Student: The target is the ferrous iron transporter FeoA-like domain-containing protein from Helicobacter fennelliae.

Target sequence: MQTPNTKNTALITLDKCKKNHRYTIASIAIPNESLRERFISMGITKGADFTLLYTSLKNLTYSIQINCSQIALRKNEAKLINVVEKLCPNTIKSSHK

Starting minibinder: SDEIIEKYIREMKELLKEMSEEEDYLNVDEVEVYVEDNKLVFIIPSKGGYKKPIKIYMLLPAN

Folding the sequences together gives this model.
Amino acid sequence: MQTPNTKNTALITLDKCKKNHRYTIASIAIPNESLRERFISMGITKGADFTLLYTSLKNLTYSIQINCSQIALRKNEAKLINVVEKLCPNTIKSSHK
Amino acid sequence: SDEIIEKYIREMKELLKEMSEEEDYLNVDEVEVYVEDNKLVFIIPSKGGYKKPIKIYMLLPAN
């Protein structure tokens, strides 16, 4: 019997995020303590929310808005960050017919 | 090292080109770059100074 793969909250890496979408950091694959310390100094921790703002044409650099800062991550850093898309129903655009 | 910083600046310039396509008020030719607290800091002014500059941080390698 196969367990159904439920994709209600798809886990992706930050380099796969969509521009202008919001995400929550689910986990970070920290390869060493020095990178961990640098990520923490930027506010990049489990549970933090961010928006992907821009990517370079070759997808080598990713600009995110996290906390009160804009941060540019290189692709090798973005691949370490596992995220889940954050749905925000409170952001409702009224459209009057 | 200076080589790593130059590489990071080149990568950021590619990102700035993409940003300028959508945020045409940004003066990406006048970007200011400096190091603060083991971070590379980019300050991008607006054309004509009408809006606040935006600040973007980039990680530097740990020592």

Tutor: All structures and shifts in binding here are predictions, not measurements.

Student: What does Lys55Ile do? This lysine, on the binder's third strand, only grazes target Gln70.

Tutor: Predicted binding holds steady, so the parent sequence stays. Isoleucine also just brushes Gln70, suggesting the charge matters little here.

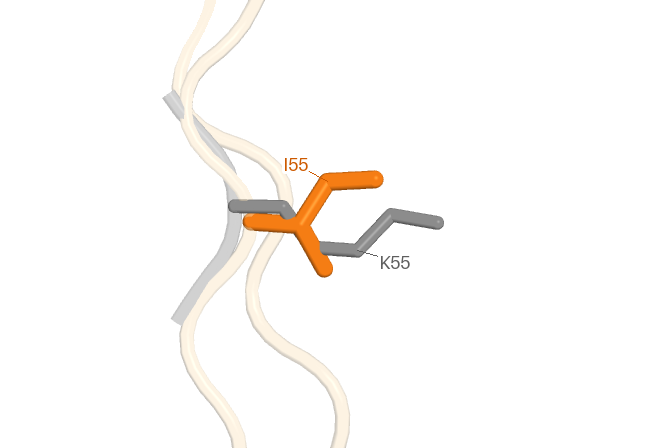
Lys55Ile, with the old side chain gray and the new one orange; target residues, blue in close-ups, are too distant to appear. These views use one predicted model apiece and draw its polar contacts as dashes; only those that persist from model to model count as bonds in the text.

Student: And Glu22Arg, in the binder's helix? The glutamate forms a salt bridge with target Lys19 and rests against target Tyr54.

Tutor: No shift is predicted, and it is not kept. Arginine gives up the bridge but still meets Tyr54, so that charge pair seems dispensable.

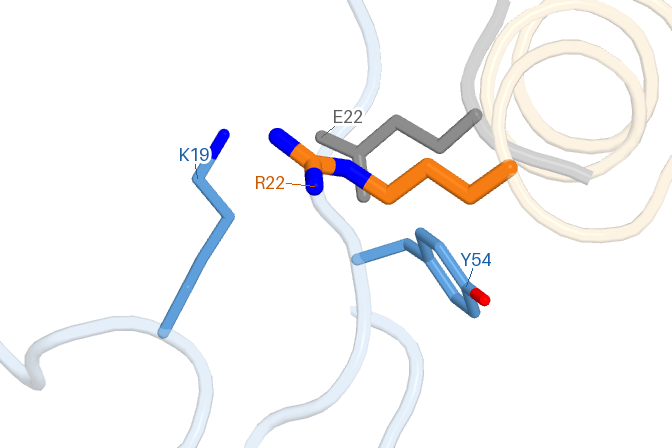
Glu22Arg beside target Lys19 and Tyr54.

Student: What about Glu11Thr + Glu14Arg? In the helix, Glu11 pairs with target Arg74, and Glu14 skims target Ser56.

Tutor: The predicted loss is large, with no reliable binding arrangement. Removing two negative charges and adding a positive one may be unfavorable near Arg74, but the changes cannot be separated.

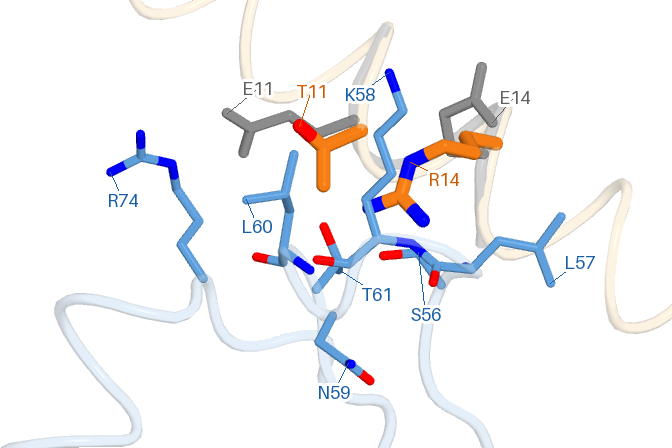
Glu11Thr + Glu14Arg overlaid on the parent's pose, near target Ser56, Leu57 and Arg74.

Student: Tyr57Ile? This third-strand tyrosine touches target Met42 and Ser69, and its backbone hydrogen-bonds to that of target Gln70 and Ala72.

Tutor: It is predicted to match the parent sequence, which stays. Isoleucine keeps Met42 and the backbone bonds, so strand pairing probably matters more than the ring.

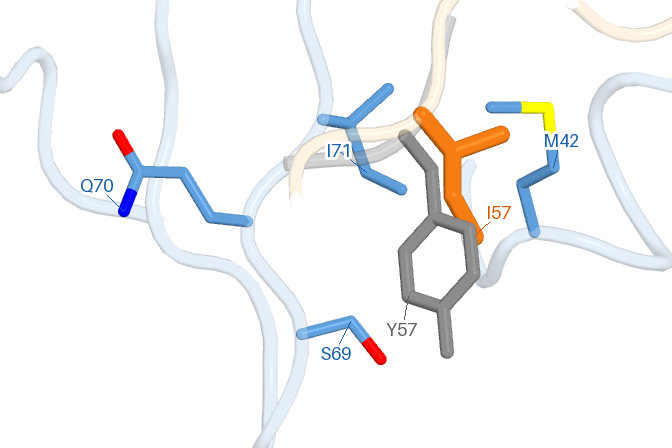
Tyr57Ile with target Met42, Ser69, Gln70 and Ile71.

Student: Then Lys7Arg + Ile54Leu + Tyr57Gln? Helix residue Lys7 lies near the like charge of target Arg74, third-strand Ile54 grazes target Gln70, and Tyr57 sits as before.

Tutor: Neither gain nor loss is predicted, and none is adopted. Arg7 and Leu54 behave like their predecessors. Gln57 leaves Met42 and Ser69 but retains the backbone bonds, again suggesting a tolerant position.

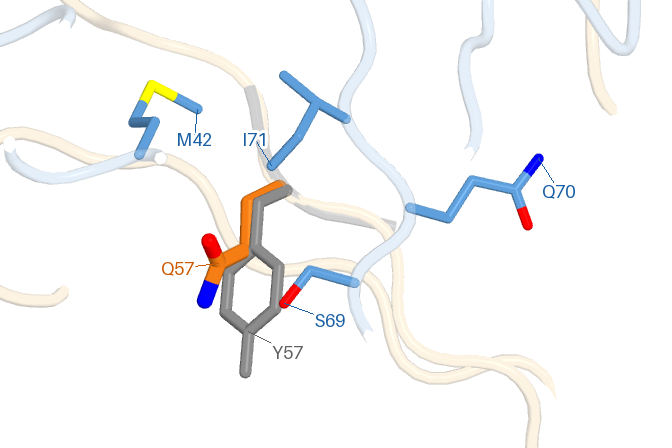
Tyr57Gln with target Met42, Ser69, Gln70 and Ile71.

Student: How does Ile56Tyr fare? The isoleucine, on the same strand, nestles against target Gln70, Ile71 and Ala72.

Tutor: It brings a predicted loss, although tyrosine keeps those neighbors and adds a hydrogen bond to target Ser63. The contacts do not explain this; perhaps the ring fits less comfortably than a compact, strand-favoring isoleucine.

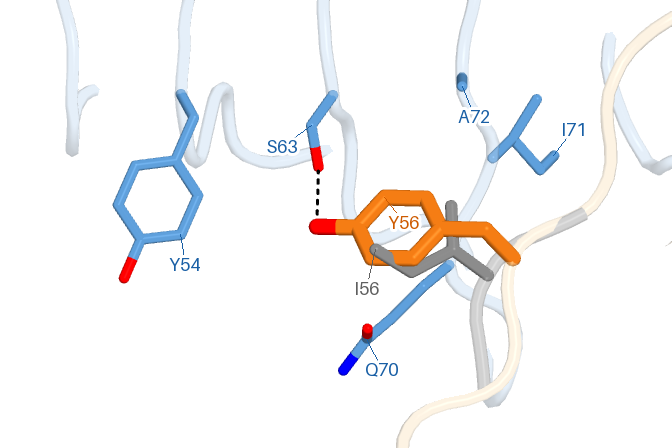
Ile56Tyr among target Ser63, Gln70, Ile71 and Ala72.

Student: What of Leu15Gly + Glu22Pro in the helix? Leu15 covers target Tyr54, Thr55, Ser56, Thr61 and Ser63, while Glu22 meets target Lys19 and Tyr54.

Tutor: A loss is predicted. Glycine merely brushes Ser56, proline has no lasting contact, and binder Glu23 loses its hydrogen bond to Tyr54. Lost packing is a plausible cause, though both replacements also tend to destabilize helices.

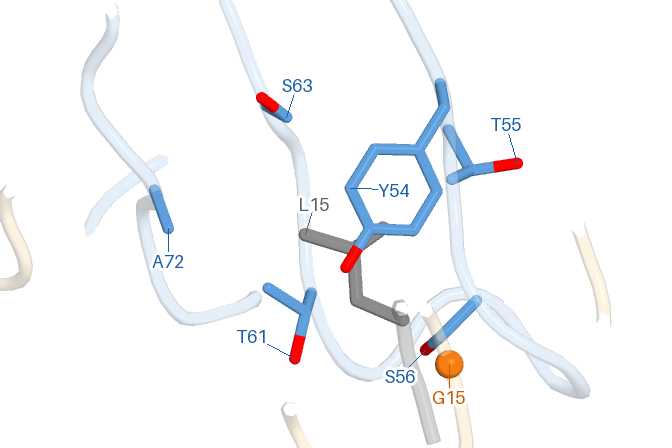
Leu15Gly facing target Tyr54, Thr55, Ser56, Thr61 and Ser63.

Student: And Glu11Val alone, at the helix position that pairs with target Arg74?

Tutor: This candidate shows a predicted loss and no dependable placement. Like threonine earlier, valine is uncharged and branches near the backbone, so either lost charge or a poorer helix could be responsible.

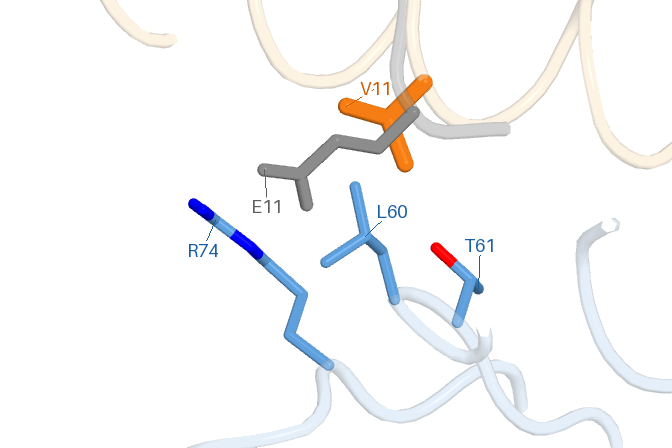
Glu11Val near target Leu60, Thr61 and Arg74.

Student: Ile56Asn + Ala62Gln? Ile56 lies against target Gln70, Ile71 and Ala72, and Ala62, in the binder's tail, grazes target Ser34 and Arg38.

Tutor: They give a large predicted loss, and the binder's position becomes uncertain. Polar asparagine may suit that snug site poorly, though Gln62 could contribute.

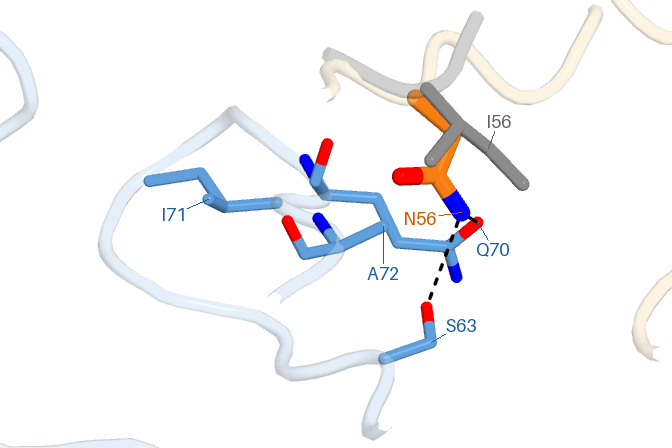
Ile56Asn with target Ser63, Gln70, Ile71 and Ala72.

Student: What about Glu18Asp + Leu60Lys + Pro61Ser? Helix residue Glu18 touches target Thr55 and Leu57. In the tail, Leu60 makes a backbone hydrogen bond to target Arg38, which Pro61 skims.

Tutor: The predicted loss is steep, leaving no trustworthy arrangement. Aspartate has less reach and lysine might repel Arg38, but no single change can be blamed.

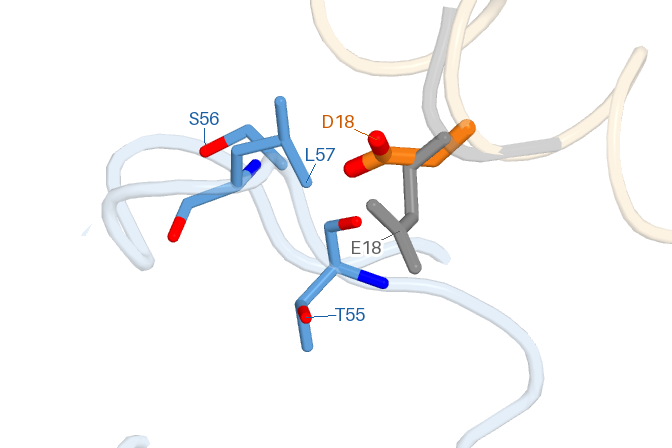
Glu18Asp beside target Thr55, Ser56 and Leu57.

Student: And Leu16Ile? That helix leucine has no consistent contact with the target.

Tutor: It yields a predicted gain and becomes the parent sequence. Isoleucine makes no steady contact either, but binder Met12 now meets target Ala72, while Lys7 and Glu11 disengage from target Arg74. The helix may settle differently, and the Glu11 bridge appears not to be essential.

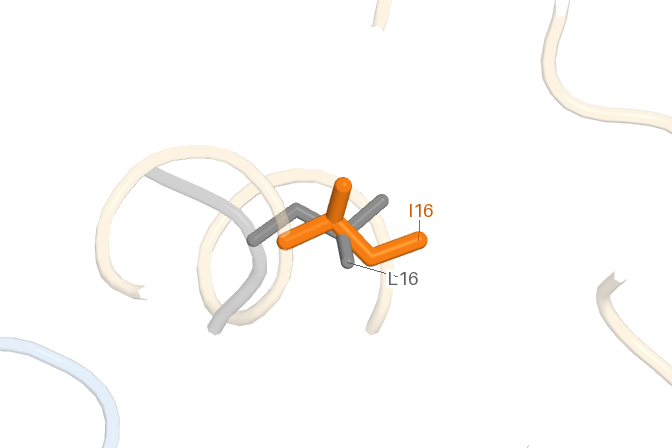
Leu16Ile, with no target residue near enough to draw.

Student: On that parent, Glu18Phe + Tyr57Ile? Glu18 now touches target Ser56 and Leu57, and Tyr57 still pairs with the target strand and touches Met42 and Ser69.

Tutor: Together they bring a predicted loss. Phe18 moves from that loop to target Tyr54, while Ile57 keeps Met42 and the backbone bonds. Since Tyr57Ile was neutral on the earlier parent, phenylalanine is the likelier cause.

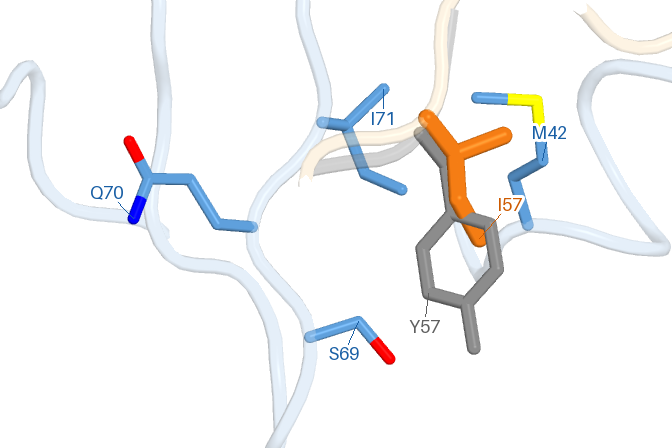
Tyr57Ile near target Met42, Ser69, Gln70 and Ile71.

Student: What does Ile56Lys do to the spot against target Gln70, Ile71 and Ala72?

Tutor: A large loss is predicted, with no convincing placement. Burying a charge there is probably costly. With tyrosine and asparagine, this suggests a preference for a compact hydrophobic side chain.

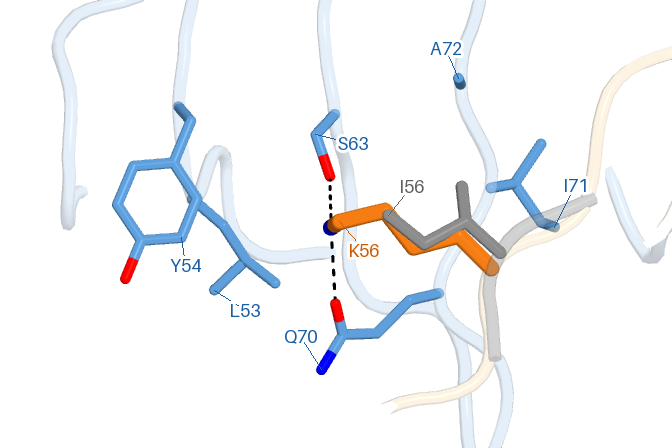
Ile56Lys among target Tyr54, Ser63, Gln70, Ile71 and Ala72.

Student: Glu23Ile? This glutamate, in the loop after the helix, hydrogen-bonds to target Tyr54.

Tutor: Predicted binding is about level, so the parent sequence stands. Isoleucine leans on Tyr54 instead, perhaps an even trade. Binder Glu11 regains its bridge to target Arg74, while Leu60 loses its bond to target Arg38.

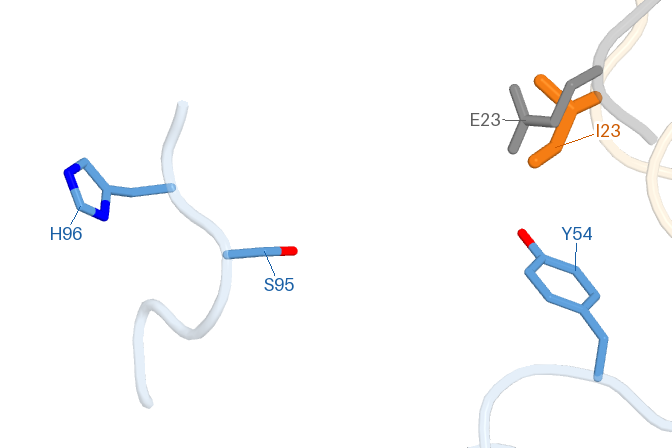
Glu23Ile with target Tyr54, Ser95 and His96.

Student: How about Glu21Lys + Lys39Ile? Helix residue Glu21 has no steady target contact, and Lys39, on the second strand, rests on target Met42.

Tutor: The pair produces a predicted gain and is carried forward. Lys21 stays clear, Ile39 only brushes target Arg38 and Met42, and binder Asn38 gains a backbone hydrogen bond to Arg38. Binder Tyr8 loses one to target Arg74. Removing a positive charge near Arg38 may help, but neither change is tested alone.

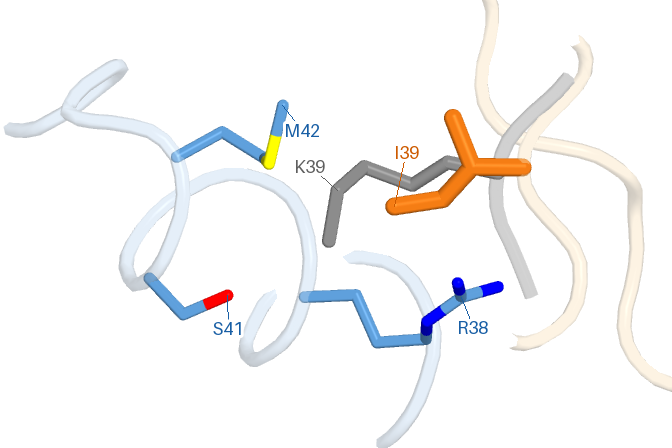
Lys39Ile beside target Arg38, Ser41 and Met42.

Student: And Leu59Phe? This third-strand leucine sits against target Arg38, Phe39 and Met42, with a backbone hydrogen bond to target Arg74.

Tutor: The result is a predicted loss, so leucine stays. Phenylalanine makes the same contacts, which leaves the cause unclear; it may add bulk without finding new partners.

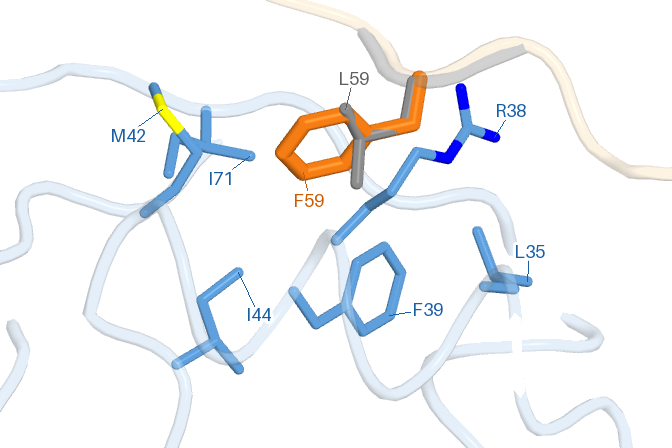
Leu59Phe among target Arg38, Phe39, Met42 and Ile44.

Student: What about Ile39Met + Leu59Phe + Leu60Gly? Ile39 skims target Arg38 and Met42, Leu59 sits as just described, and Leu60's backbone bonds to Arg38.

Tutor: This candidate gives a predicted gain and is adopted. Met39 settles on Met42, and Gly60 keeps the Arg38 bond. Phe59 loses the backbone bond to Arg74 but additionally reaches target Ile44, Leu73 and Glu77, and binder Glu11 pairs with Arg74 again. Since phenylalanine alone is unfavorable, flexible glycine or Met39 may let the ring sit deeper.

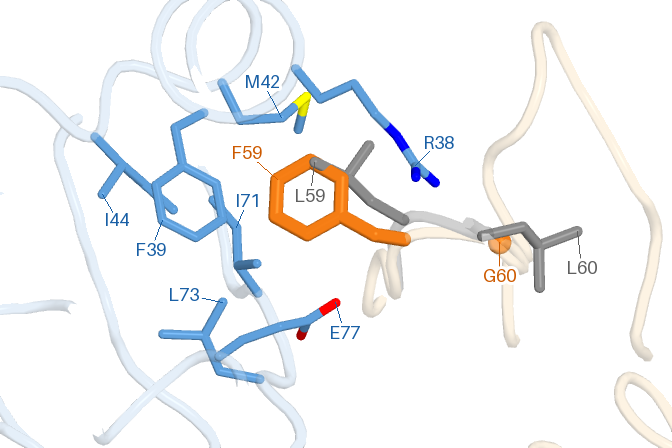
Leu59Phe + Leu60Gly with target Arg38, Phe39, Met42, Ile44, Leu73 and Glu77.

Student: Which design is best overall?

Tutor: That one, combining Leu16Ile + Glu21Lys + Lys39Met + Leu59Phe + Leu60Gly. It shows a large predicted gain over the start, with a confidently modelled interface.

Final sequence: SDEIIEKYIREMKELIKEMSKEEDYLNVDEVEVYVEDNMLVFIIPSKGGYKKPIKIYMFGPAN

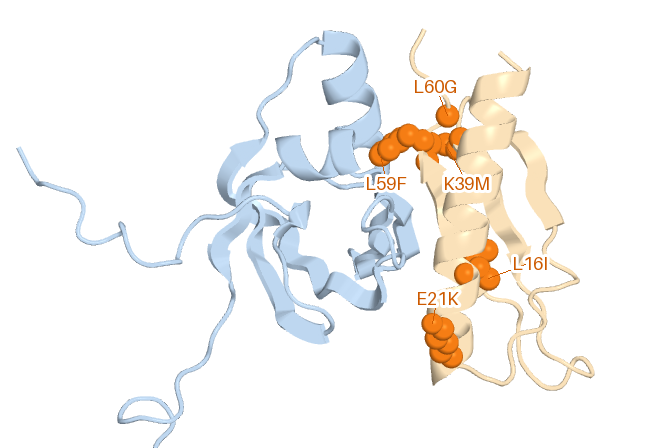
The final complex, with the target pale blue, the binder pale orange and side chains differing from the start as orange spheres.

Student: So what does this target want from a binder?

Tutor: The predictions favor a strand paired with target Gln70 and Ala72 through the backbone of binder position 57, whose side chain can vary. Beside it, they favor compact, hydrophobic isoleucine at 56. Position 59 suits a hydrophobic side chain against target Phe39 and Met42, with phenylalanine favored only alongside Met39 and Gly60. Binder positions 38 and 60 offer backbone bonds to target Arg38.

Along the helix, they favor isoleucine at 16, leucine at 15 against the target's Tyr54 region, and glutamate at 11 and 18, while 22 and 23 are more forgiving. They disfavor lysine or tyrosine at 56 and valine at 11. Less certainly, since these come with other changes, they disfavor asparagine at 56, aspartate or phenylalanine at 18, and glycine or proline within the helix.